The binder covers a surface of an ASCH domain-containing protein that combines exposed strands, the edge of a helix and a loop carrying histidines, prolines and a phenylalanine. All structures and outcomes here are computed, so better and worse describe predictions, not measured affinities.

Target sequence: MATLHLPLKGVYFDQIKSGEKVEEYRLATPFWVKRIEGREYDGIELAKGYPPKGDTSRRITRQWRGYRKTTITHPHFGPDPVEVYAIRVNP

Starting design, a 117-residue nanobody: QVQLQESGGGLVQPGGSLRLSCAASGSDVHMDIMGWYRQAPGKQRELVAAIYDGGYTKYADSVKGRFTISRDNAKNTVYLQMNSLKPEDTAVYYCTALNLGARKYYWGQGTQVTVSS

Structure prediction before any mutation:
């Protein structure tokens, strides 16, 4: 079984590292559907941007605890939801 | 705070073309999705086109092959090239954007597009 790799903006990386952010979101594009929908992983590697291989200071590991599929809507735009995966990244 | 400003609307004859622009400005202008909705008189607002920051696009069936959405991430601007316009395309066009990290949608004031001979 493989590791899911998630590059992140620095602010969201820091929030996950601190425990403040418990879910990481990805839009349900064809790219992410292929990588997440119905998949199981040994773990998650989160990276602050795109660090060089071997740079452990900008990488953290989390247990794969699955995801929830949900939607984001806005009350002023009507019923066209945007599908997202909410990947569990902290307990 | 983010603001969206549309431009490029107007009156055009059937078969003509228009190009809409929408620029995002403010303190956090990263947008995972930018796009266009439209609302014709007496009708519900409908999605026209959306573009994701990775280049993935979606179109309403009624505009496929005639409209093209594109974005310039350096300018935080989305464009809608509208070709082969029909009277049925007459509507107010609203720019929309999603900042997924902040879980916020934004929308503009709208720009009128009128297709009439």
């Amino acid at each position: 079984m493989a590791t899911l790799h998630l590059p992140l903006k620095g602010v969201y990386f820091d929030q996950i590292k601190s425990g403040e952010k418990v879910e990481e979101y990805r839009l349900a594009t064809p790219f992410w559907v292929k990588r997440i929908e119905g998949r199981e992983y040994d773990g998650i590697e989160l990276a602050k941007g795109y660090p060089p291989k071997g740079d452990t200071s900008r990488r953290i590991t989390r247990q794969w605890r699955g995801y929830r599929k949900t939607t984001i809507t806005h009350p002023h735009f009507g019923p066209d939801p945007v599908e997202v995966y909410a990947i569990r990244v902290n307990p | 705070q983010v603001q969206l400003q549309e431009s490029g609307g107007g009156l055009v004859q059937p078969g003509g073309s228009l190009r809409l622009s929408c620029a995002a400005s403010g303190s956090d202008v990263h947008m995972d999705i930018m796009g266009w909705y439209r609302q014709a008189p007496g009708k519900q607002r409908e999605l026209v086109a959306a573009i994701y920051d990775g280049g993935y696009t979606k179109y309403a069936d009624s505009v496929k092959g005639r409209f093209t959405i594109s974005r310039d991430n350096a300018k935080n601007t989305v464009y809608l090239q509208m070709n082969s316009l029909k009277p049925e395309d007459t509507a107010v066009y609203y720019c929309t954007a999603l900042n997924l990290g902040a879980r916020k949608y934004y929308w503009g004031q709208g720009t009128q597009v009128t297709v009439s001979s």

Numbering is sequential along each chain, not an antibody scheme, and all mutations are in the binder.

In the starting model, binder L100 in CDR3 lies across the target's strands, with R103 and Y105 nearby. Binder I33 in CDR1 meets target L27 and V82, while Y52 and Y56 in CDR2 together cover target L27, T29 and P30. From the framework, Y37 touches target D80, and R45 and W107 touch target F77.

## Candidate 1: Y56E/L100F

Binder Y56 rests on target T29 and P30, and L100 on target Y25, R26, L27 and V84. With Y56E/L100F, predicted binding goes down, and the starting design stays. The complex cannot be modelled with confidence. Glutamate may cover proline poorly, or phenylalanine may fit the strands badly, but the effects cannot be separated.

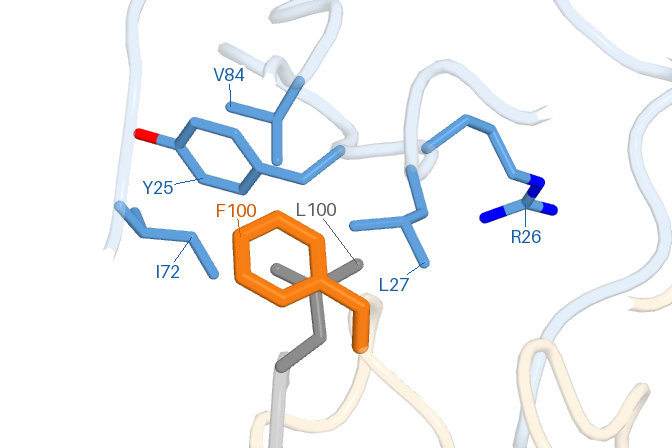
L100F beside target Y25, R26, L27 and V84, with the old side chain gray, the new one orange and target residues blue. The close-ups each come from a single predicted structure, whose polar contacts are dashed; the text counts only contacts that most of the models share.

## Candidate 2: D32L/R103L/Y105F

Binder D32 in CDR1 grazes target L27, R103 lies against and hydrogen-bonds to target Y25, and Y105 covers target I72, T73, H74 and V82. D32L/R103L/Y105F is predicted to reduce affinity and is dropped. No reliable pose emerges. Each mutation removes a polar group, and the extra hydrophobicity apparently does not compensate.

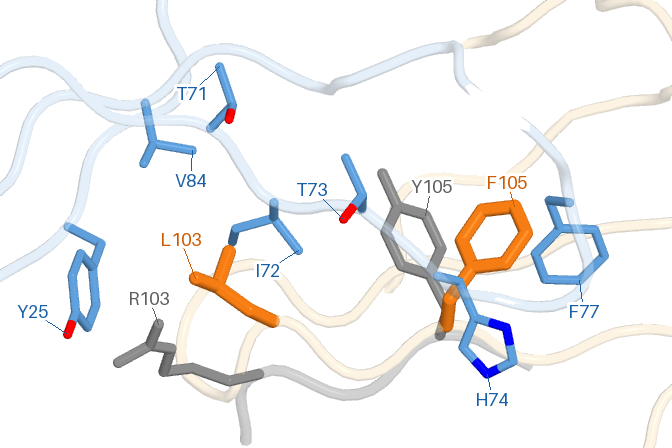
Y105F and R103L, laid onto the earlier pose, near target Y25, I72, T73 and H74.

## Candidate 3: D32Y/G101Y/R103S

Binder D32 and CDR3 residue G101 lightly touch target L27 and Y12, respectively, while R103 bonds to target Y25. Relative to the best design so far, modelled binding deteriorates with D32Y/G101Y/R103S, which is set aside. The binder's placement is uncertain, so crowding by the tyrosines and loss of the arginine's bond are only possible explanations.

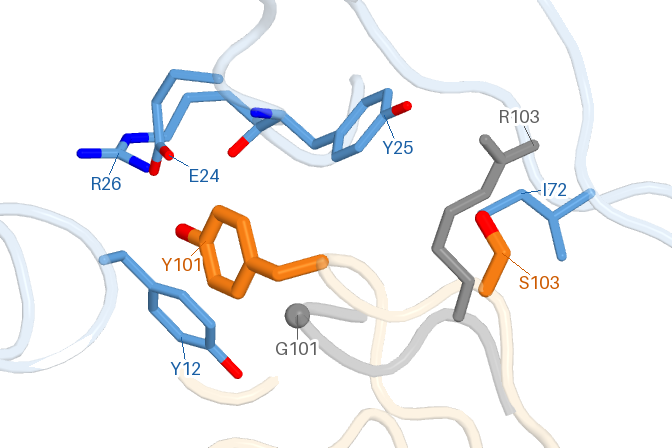
G101Y and R103S, superimposed on the earlier pose, near target Y12, E24, Y25 and R26.

## Candidate 4: G54Y

Binder G54 in CDR2 has no consistent contact with the target. Evaluated computationally, G54Y helps binding and is carried forward. The tyrosine lies against F31 and W32 on the target's helix. The gain probably comes from covering aromatic surface that glycine, having no side chain, cannot reach.

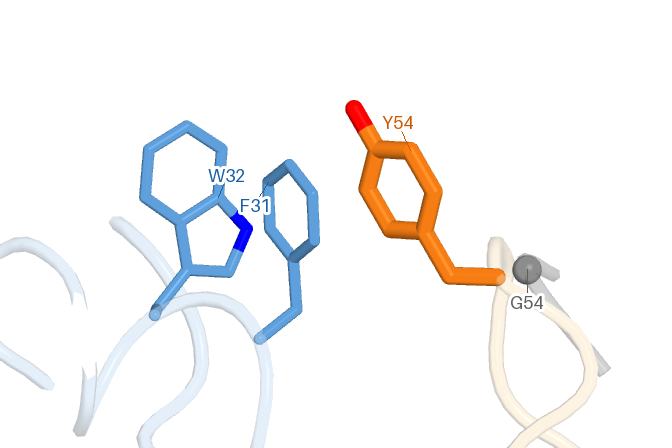
G54Y beside target F31 and W32.

## Candidate 5: R103G

Binder R103 packs against and hydrogen-bonds to target Y25, but sits near the like charge of target R68. Following R103G, predicted binding is sharply reduced, and the arginine stays. The model finds no dependable pose. Losing the contact and making CDR3 more flexible plausibly outweigh any relief from charge repulsion.

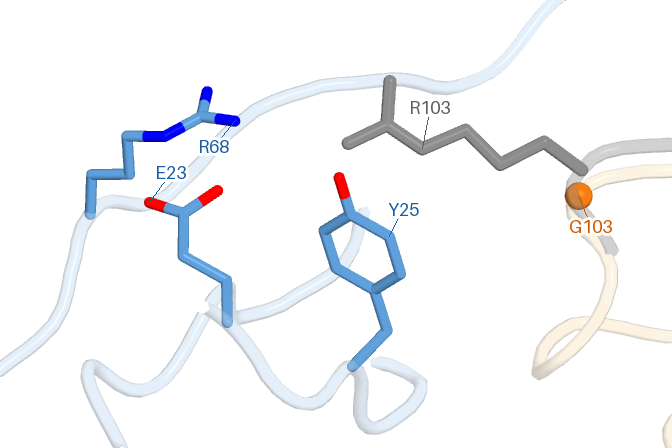
R103G with target E23, Y25 and R68.

## Candidate 6: Y54D/Y56L/L100Q

Binder Y54 covers target F31 and W32, Y56 covers target T29 and P30, and L100 sits on the target's strands. The Y54D/Y56L/L100Q variant is expected to bind far worse and is discarded. It cannot be placed reliably. A likely cost is putting polar aspartate and glutamine against largely hydrophobic patches, though no mutation is isolated.

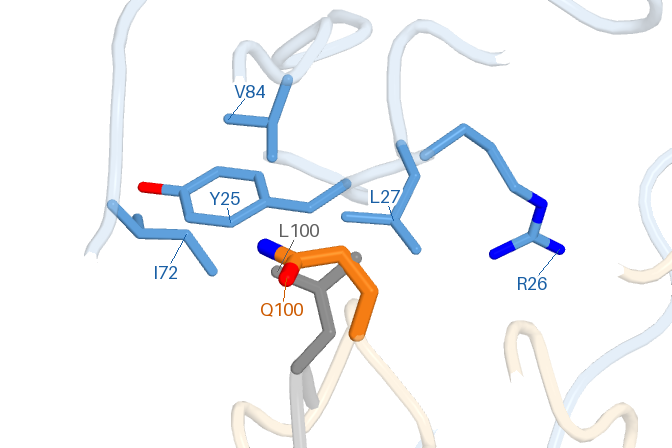
L100Q among target Y25, R26, L27, I72 and V84.

## Candidate 7: D53E/G101N/A102E

Binder D53 in CDR2 has no stable partner. In CDR3, G101 brushes target Y12, and the A102 backbone hydrogen-bonds to it. With D53E/G101N/A102E, predicted binding goes up, and all three join G54Y.

Binder E53 now hydrogen-bonds to target W32, N101 packs against target Y12, and E102 hydrogen-bonds to that tyrosine. Binder Y37 picks up packing against target D80, while Y54 loses it against target W32. Longer polar side chains probably reach partners at the rim that the shorter ones miss, but the credit belongs to the set.

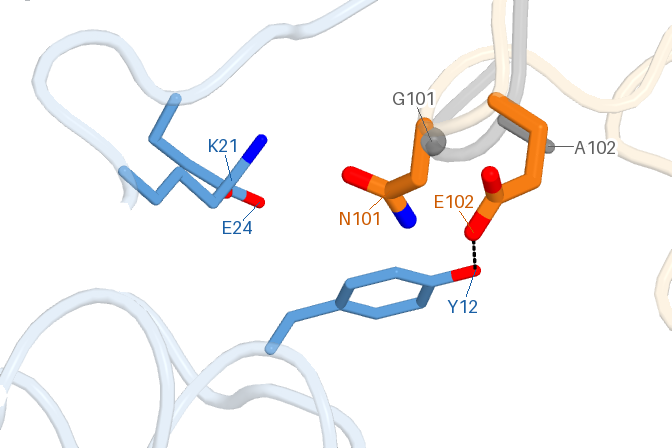
G101N and A102E near target Y12, K21 and E24.

## Candidate 8: V29I/R103G/K104R

Binder V29 in CDR1 and K104 in CDR3 make no lasting target contact, whereas R103 touches target Y25 and I72. In the modelled complex, V29I/R103G/K104R is a strongly affinity-reducing change and is not kept. There is no trustworthy pose to inspect. Removing R103 is a plausible cause, given candidate 5.

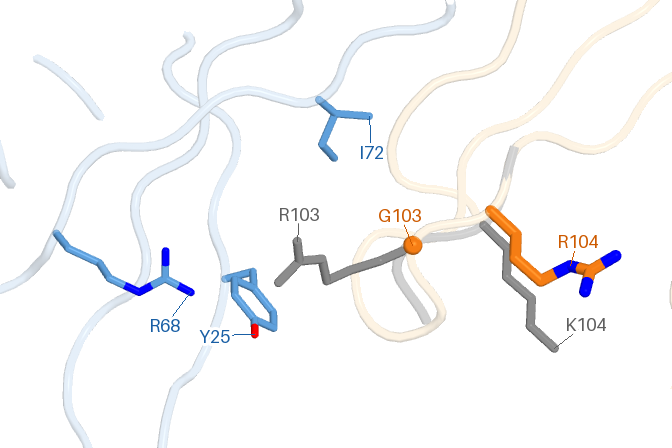
R103G and K104R with target Y25, R68 and I72.

## Candidate 9: Y106Q

Binder Y106 in CDR3 only skims target H74. Against the best design so far, computed binding deteriorates with Y106Q, so tyrosine remains. The glutamine finds no regular partner, and binder E53 loses its bond to target W32. However, Y54 regains target W32 and N101 bonds to target K21, so the contacts do not clearly explain the decline.

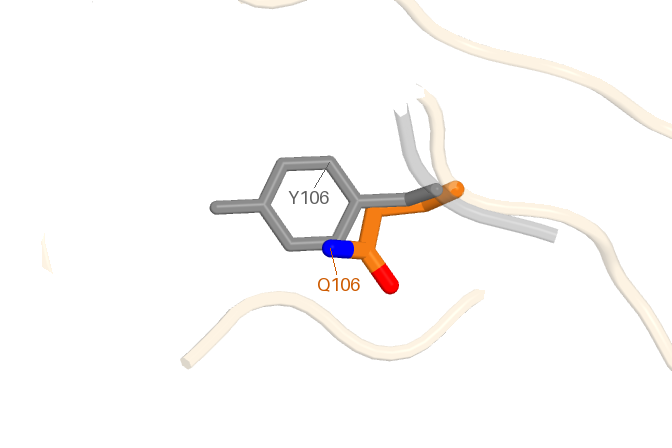
Y106Q, with no target residue close enough to be drawn.

## Candidate 10: R103G

Binder R103, which bonds to target Y25 and leans on target I72, is mutated alone in the design carrying D53E/G101N/A102E. In this evaluation, R103G hurts predicted binding and is dropped. A pose is obtained, with G103 making no sustained contact. Binder Y37 trades target D80 for P79, and N101 gains a bond to target K21. Apparently neither change makes up for the arginine.

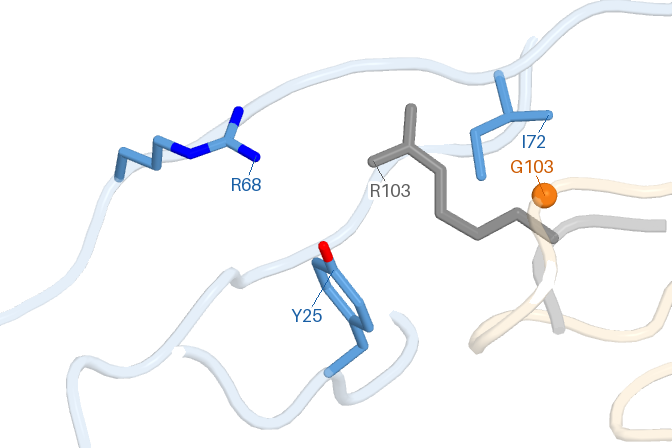
R103G beside target Y25, R68 and I72.

## Candidate 11: V29I/Y105F

Binder V29 has no regular target partner, while Y105 lies along target I72 through P75. Following V29I/Y105F, modelled binding is reduced, and neither mutation is retained.

Binder I29 remains unengaged, and F105 keeps target I72, T73 and H74 but loses P75. Hydrogen bonds from binder Y37 to target D80 and from E53 to target W32 disappear, although N101 gains one to target K21. The tyrosine hydroxyl may help hold this arrangement together.

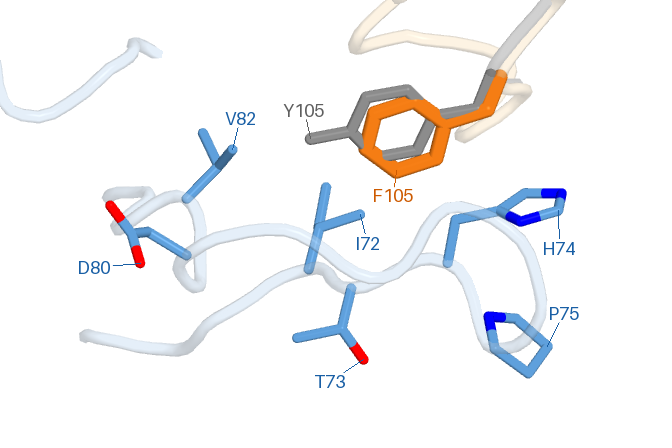
Y105F with target I72, T73, H74, P75 and D80.

## Candidate 12: H30S/I33M

In CDR1, binder H30 rests against target K9, and I33 against target L27 and V82. The H30S/I33M variant is predicted to bind better and becomes the best design so far.

Binder S30 makes a backbone hydrogen bond to target K9, while M33 only brushes target L27 and D80. Binder Y54, L98 and N101 gain contacts with target W32, L27 and K21, respectively, and Y37 lets go of target D80. Since methionine itself packs less, the benefit may come from the new backbone bond and neighbouring loops settling differently.

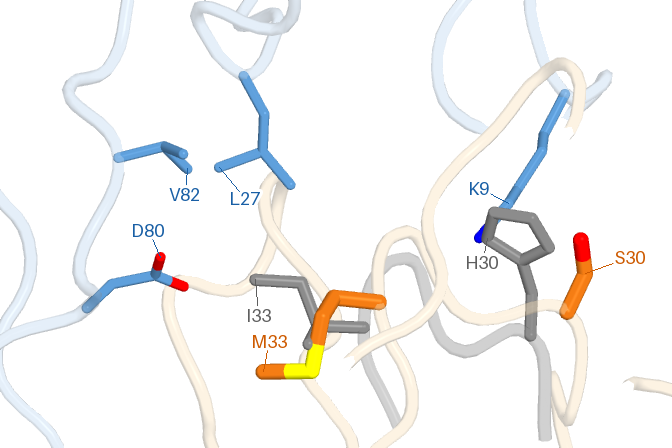
I33M and H30S near target K9, L27, D80 and V82.

## Candidate 13: S30G/N101R/Y105Q

Binder S30 bonds to target K9, N101 engages target Y12 and K21, and Y105 covers target I72 through P75 while bonding to target D80. With S30G/N101R/Y105Q, predicted binding falls steeply, and the set is rejected.

The pose shifts. Binder G30 loses the backbone bond, and Q105 moves to target H76, F77 and G78. Binder R101 forms a salt bridge with target E24 but also approaches positively charged target R26. That repulsion and the lost contacts may outweigh the new charge pair.

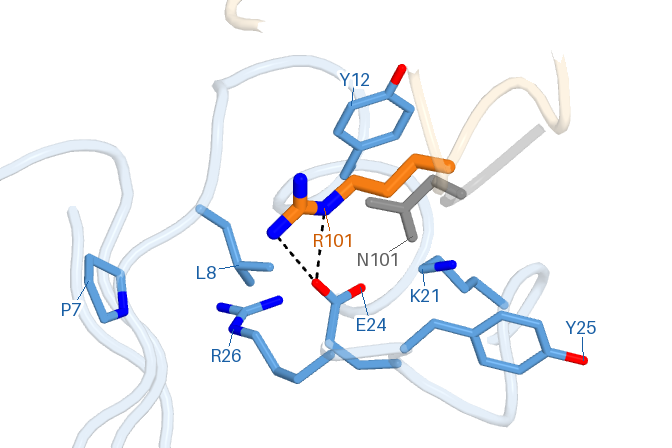
N101R among target Y12, K21, E24 and R26.

## Candidate 14: Y54M/Y56I/T96A

Binder Y54 and Y56 together cover target T29 through W32, and T96 in CDR3 hydrogen-bonds to target H74. Y54M/Y56I/T96A is computed to reduce affinity greatly and is discarded. Binder M54 and I56 both reach only target F31, A96 has no partner, and Y105 loses target P75. Thinner coverage of the helix and the missing hydrogen bond are both likely costs.

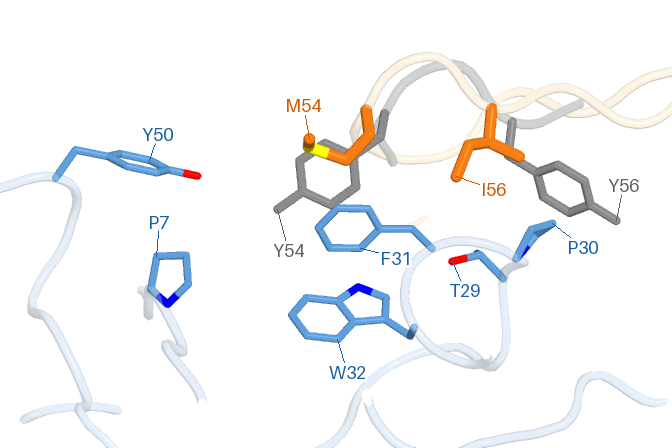
Y54M and Y56I beside target T29, P30, F31 and W32.

## Candidate 15: D28G/Y105R

Binder D28 in CDR1 has no persistent contact, while Y105 engages target I72 through P75 and D80. With D28G/Y105R, predicted binding is about unchanged, and the best design so far stands.

The binder repositions, with R105 packing against target F77 and bonding to its backbone. Binder Y37 and R45 leave target F77, L98 reaches it, and Y37 engages target P79 and D80. The new contacts seem to roughly balance those lost.

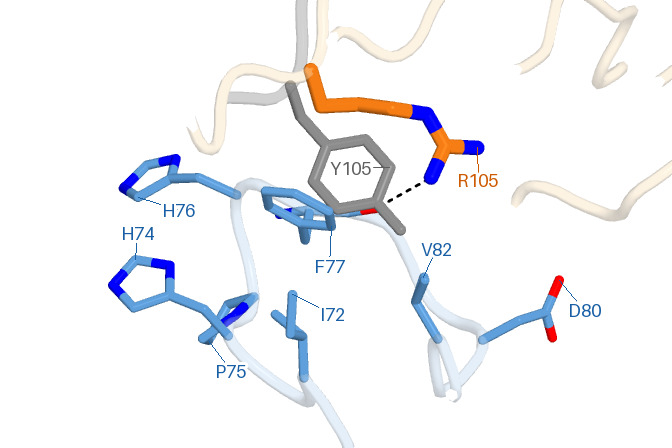
Y105R near target H74, P75, H76, F77 and D80.

## Candidate 16: S30T/T96I/L100F

Binder S30 and T96 bond to target K9 and H74, respectively, and L100 covers target Y25, R26, L27 and V84. In the calculation, S30T/T96I/L100F hurts binding and is dropped.

Binder T30 preserves the backbone bond, but I96 loses target H74, as does W107. Binder F100 trades target R26 and L27 for I72. Leucine may fit the strands better than a flat ring, consistent with candidate 1, though neither candidate isolates L100F.

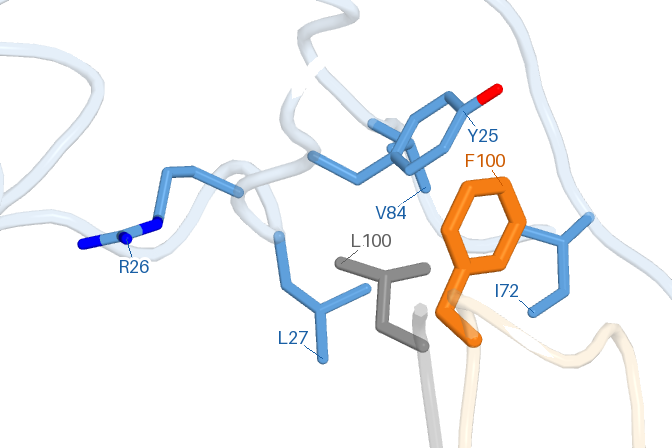
L100F with target Y25, R26, L27, I72 and V84.

## Candidate 17: Y56V/L98M

Binder Y56 lies on target T29 and P30, and L98 in CDR3 on target L27 and I72. Following Y56V/L98M, expected binding is essentially unaltered, and the pair is not adopted. In a shifted pose, V56 keeps only target T29, M98 reaches target L27, F77 and V82, and E53 loses its bond to target W32. The flexible methionine may offset the reduced CDR2 contact.

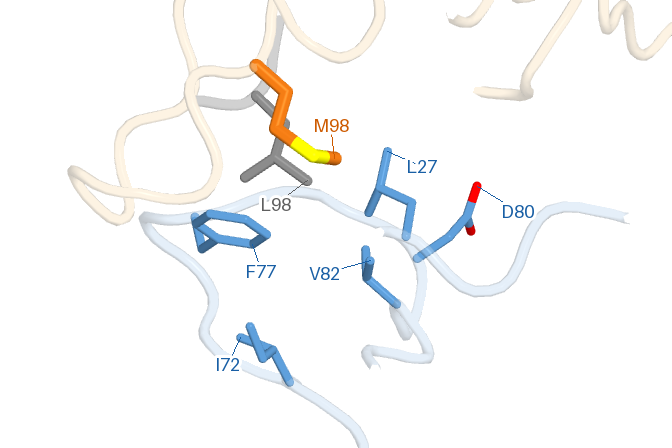
L98M among target L27, I72, F77 and V82.

## Candidate 18: V29I

Binder V29 does not consistently touch the target. The V29I variant is predicted to bind about the same, so valine stays. Isoleucine also finds no partner, which probably explains the neutral result, although binder R103 loses its packing against target I72.

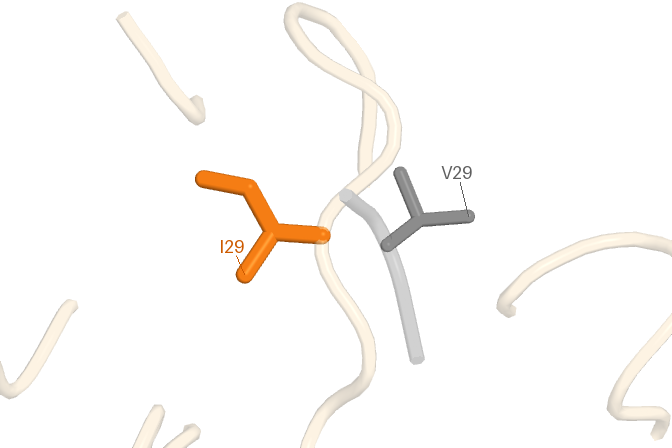
V29I, with no target residue near enough to show.

## Candidate 19: R103G/K104R/Y105F

Binder R103 rests on target I72, K104 has no stable partner, and Y105 engages target I72 through P75 and D80. With R103G/K104R/Y105F, predicted binding goes up, and all three are kept.

The pose changes. Binder G103 grazes target H76 and F77, while R104 and F105 both form backbone-to-backbone hydrogen bonds with target H76. F105 also covers target F77, G78 and P79, and binder Y37 moves from target F77 to P79 and D80.

Each of these mutations appears earlier in a losing candidate. Together, and with H30S/I33M present, they may let CDR3 bend and pair with the target loop, so that glycine's flexibility becomes useful. No single mutation can take the credit.

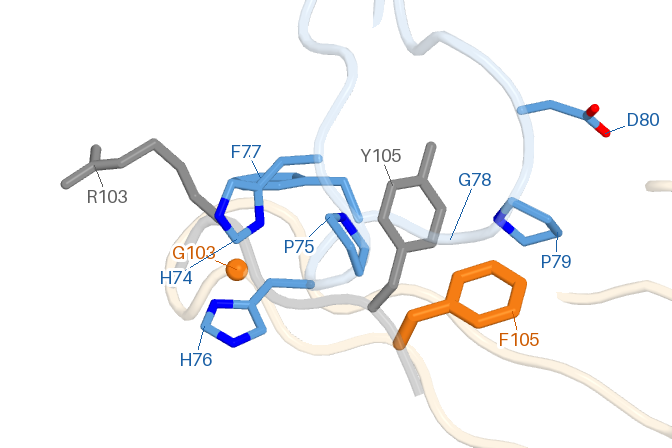
Y105F and R103G beside target H76, F77, G78 and P79.

## The resulting design

Candidate 19 is the best overall and is predicted to bind far better than the start, with a confidently modelled interface. It carries H30S/I33M/D53E/G54Y/G101N/A102E/R103G/K104R/Y105F.

Final sequence: QVQLQESGGGLVQPGGSLRLSCAASGSDVSMDMMGWYRQAPGKQRELVAAIYEYGYTKYADSVKGRFTISRDNAKNTVYLQMNSLKPEDTAVYYCTALNLNEGRFYWGQGTQVTVSS

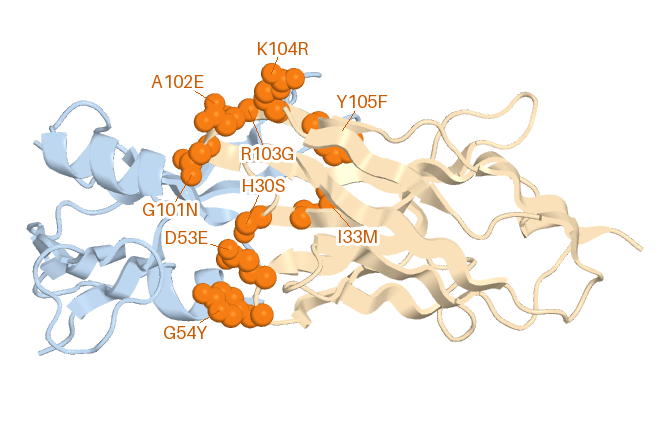
The whole final complex, with the target pale blue, the binder pale orange and side chains that differ from the start as orange spheres.

## What the predictions favor

The predictions favor a hydrophobic centre with aromatic cover on the helix. Binder L100 spans target Y25, R26, L27, F77 and V84, supported by L98 on target F77. Binder Y52 and Y56 cover target L27, T29 and P30. Tyrosine at binder position 54, against target F31 and W32, is the only gain traced to a single mutation.

At the rim they favor hydrogen bonding: binder E53 to target W32, N101 to target K21 and E24, E102 to target Y12, Y37 to target D80, and the S30 backbone to target K9.

Binder positions 103 to 105 are best treated as a unit. The favored combination is G103, R104 and F105, which pairs with the backbone of target H76 and lays a ring over target F77 through P79.

The predictions argue against R103G alone and against Y106Q. With less certainty, because the mutations come in groups, they also disfavor phenylalanine or glutamine at binder position 100, a nonaromatic residue at 54, arginine at 101 and a nonpolar replacement for T96.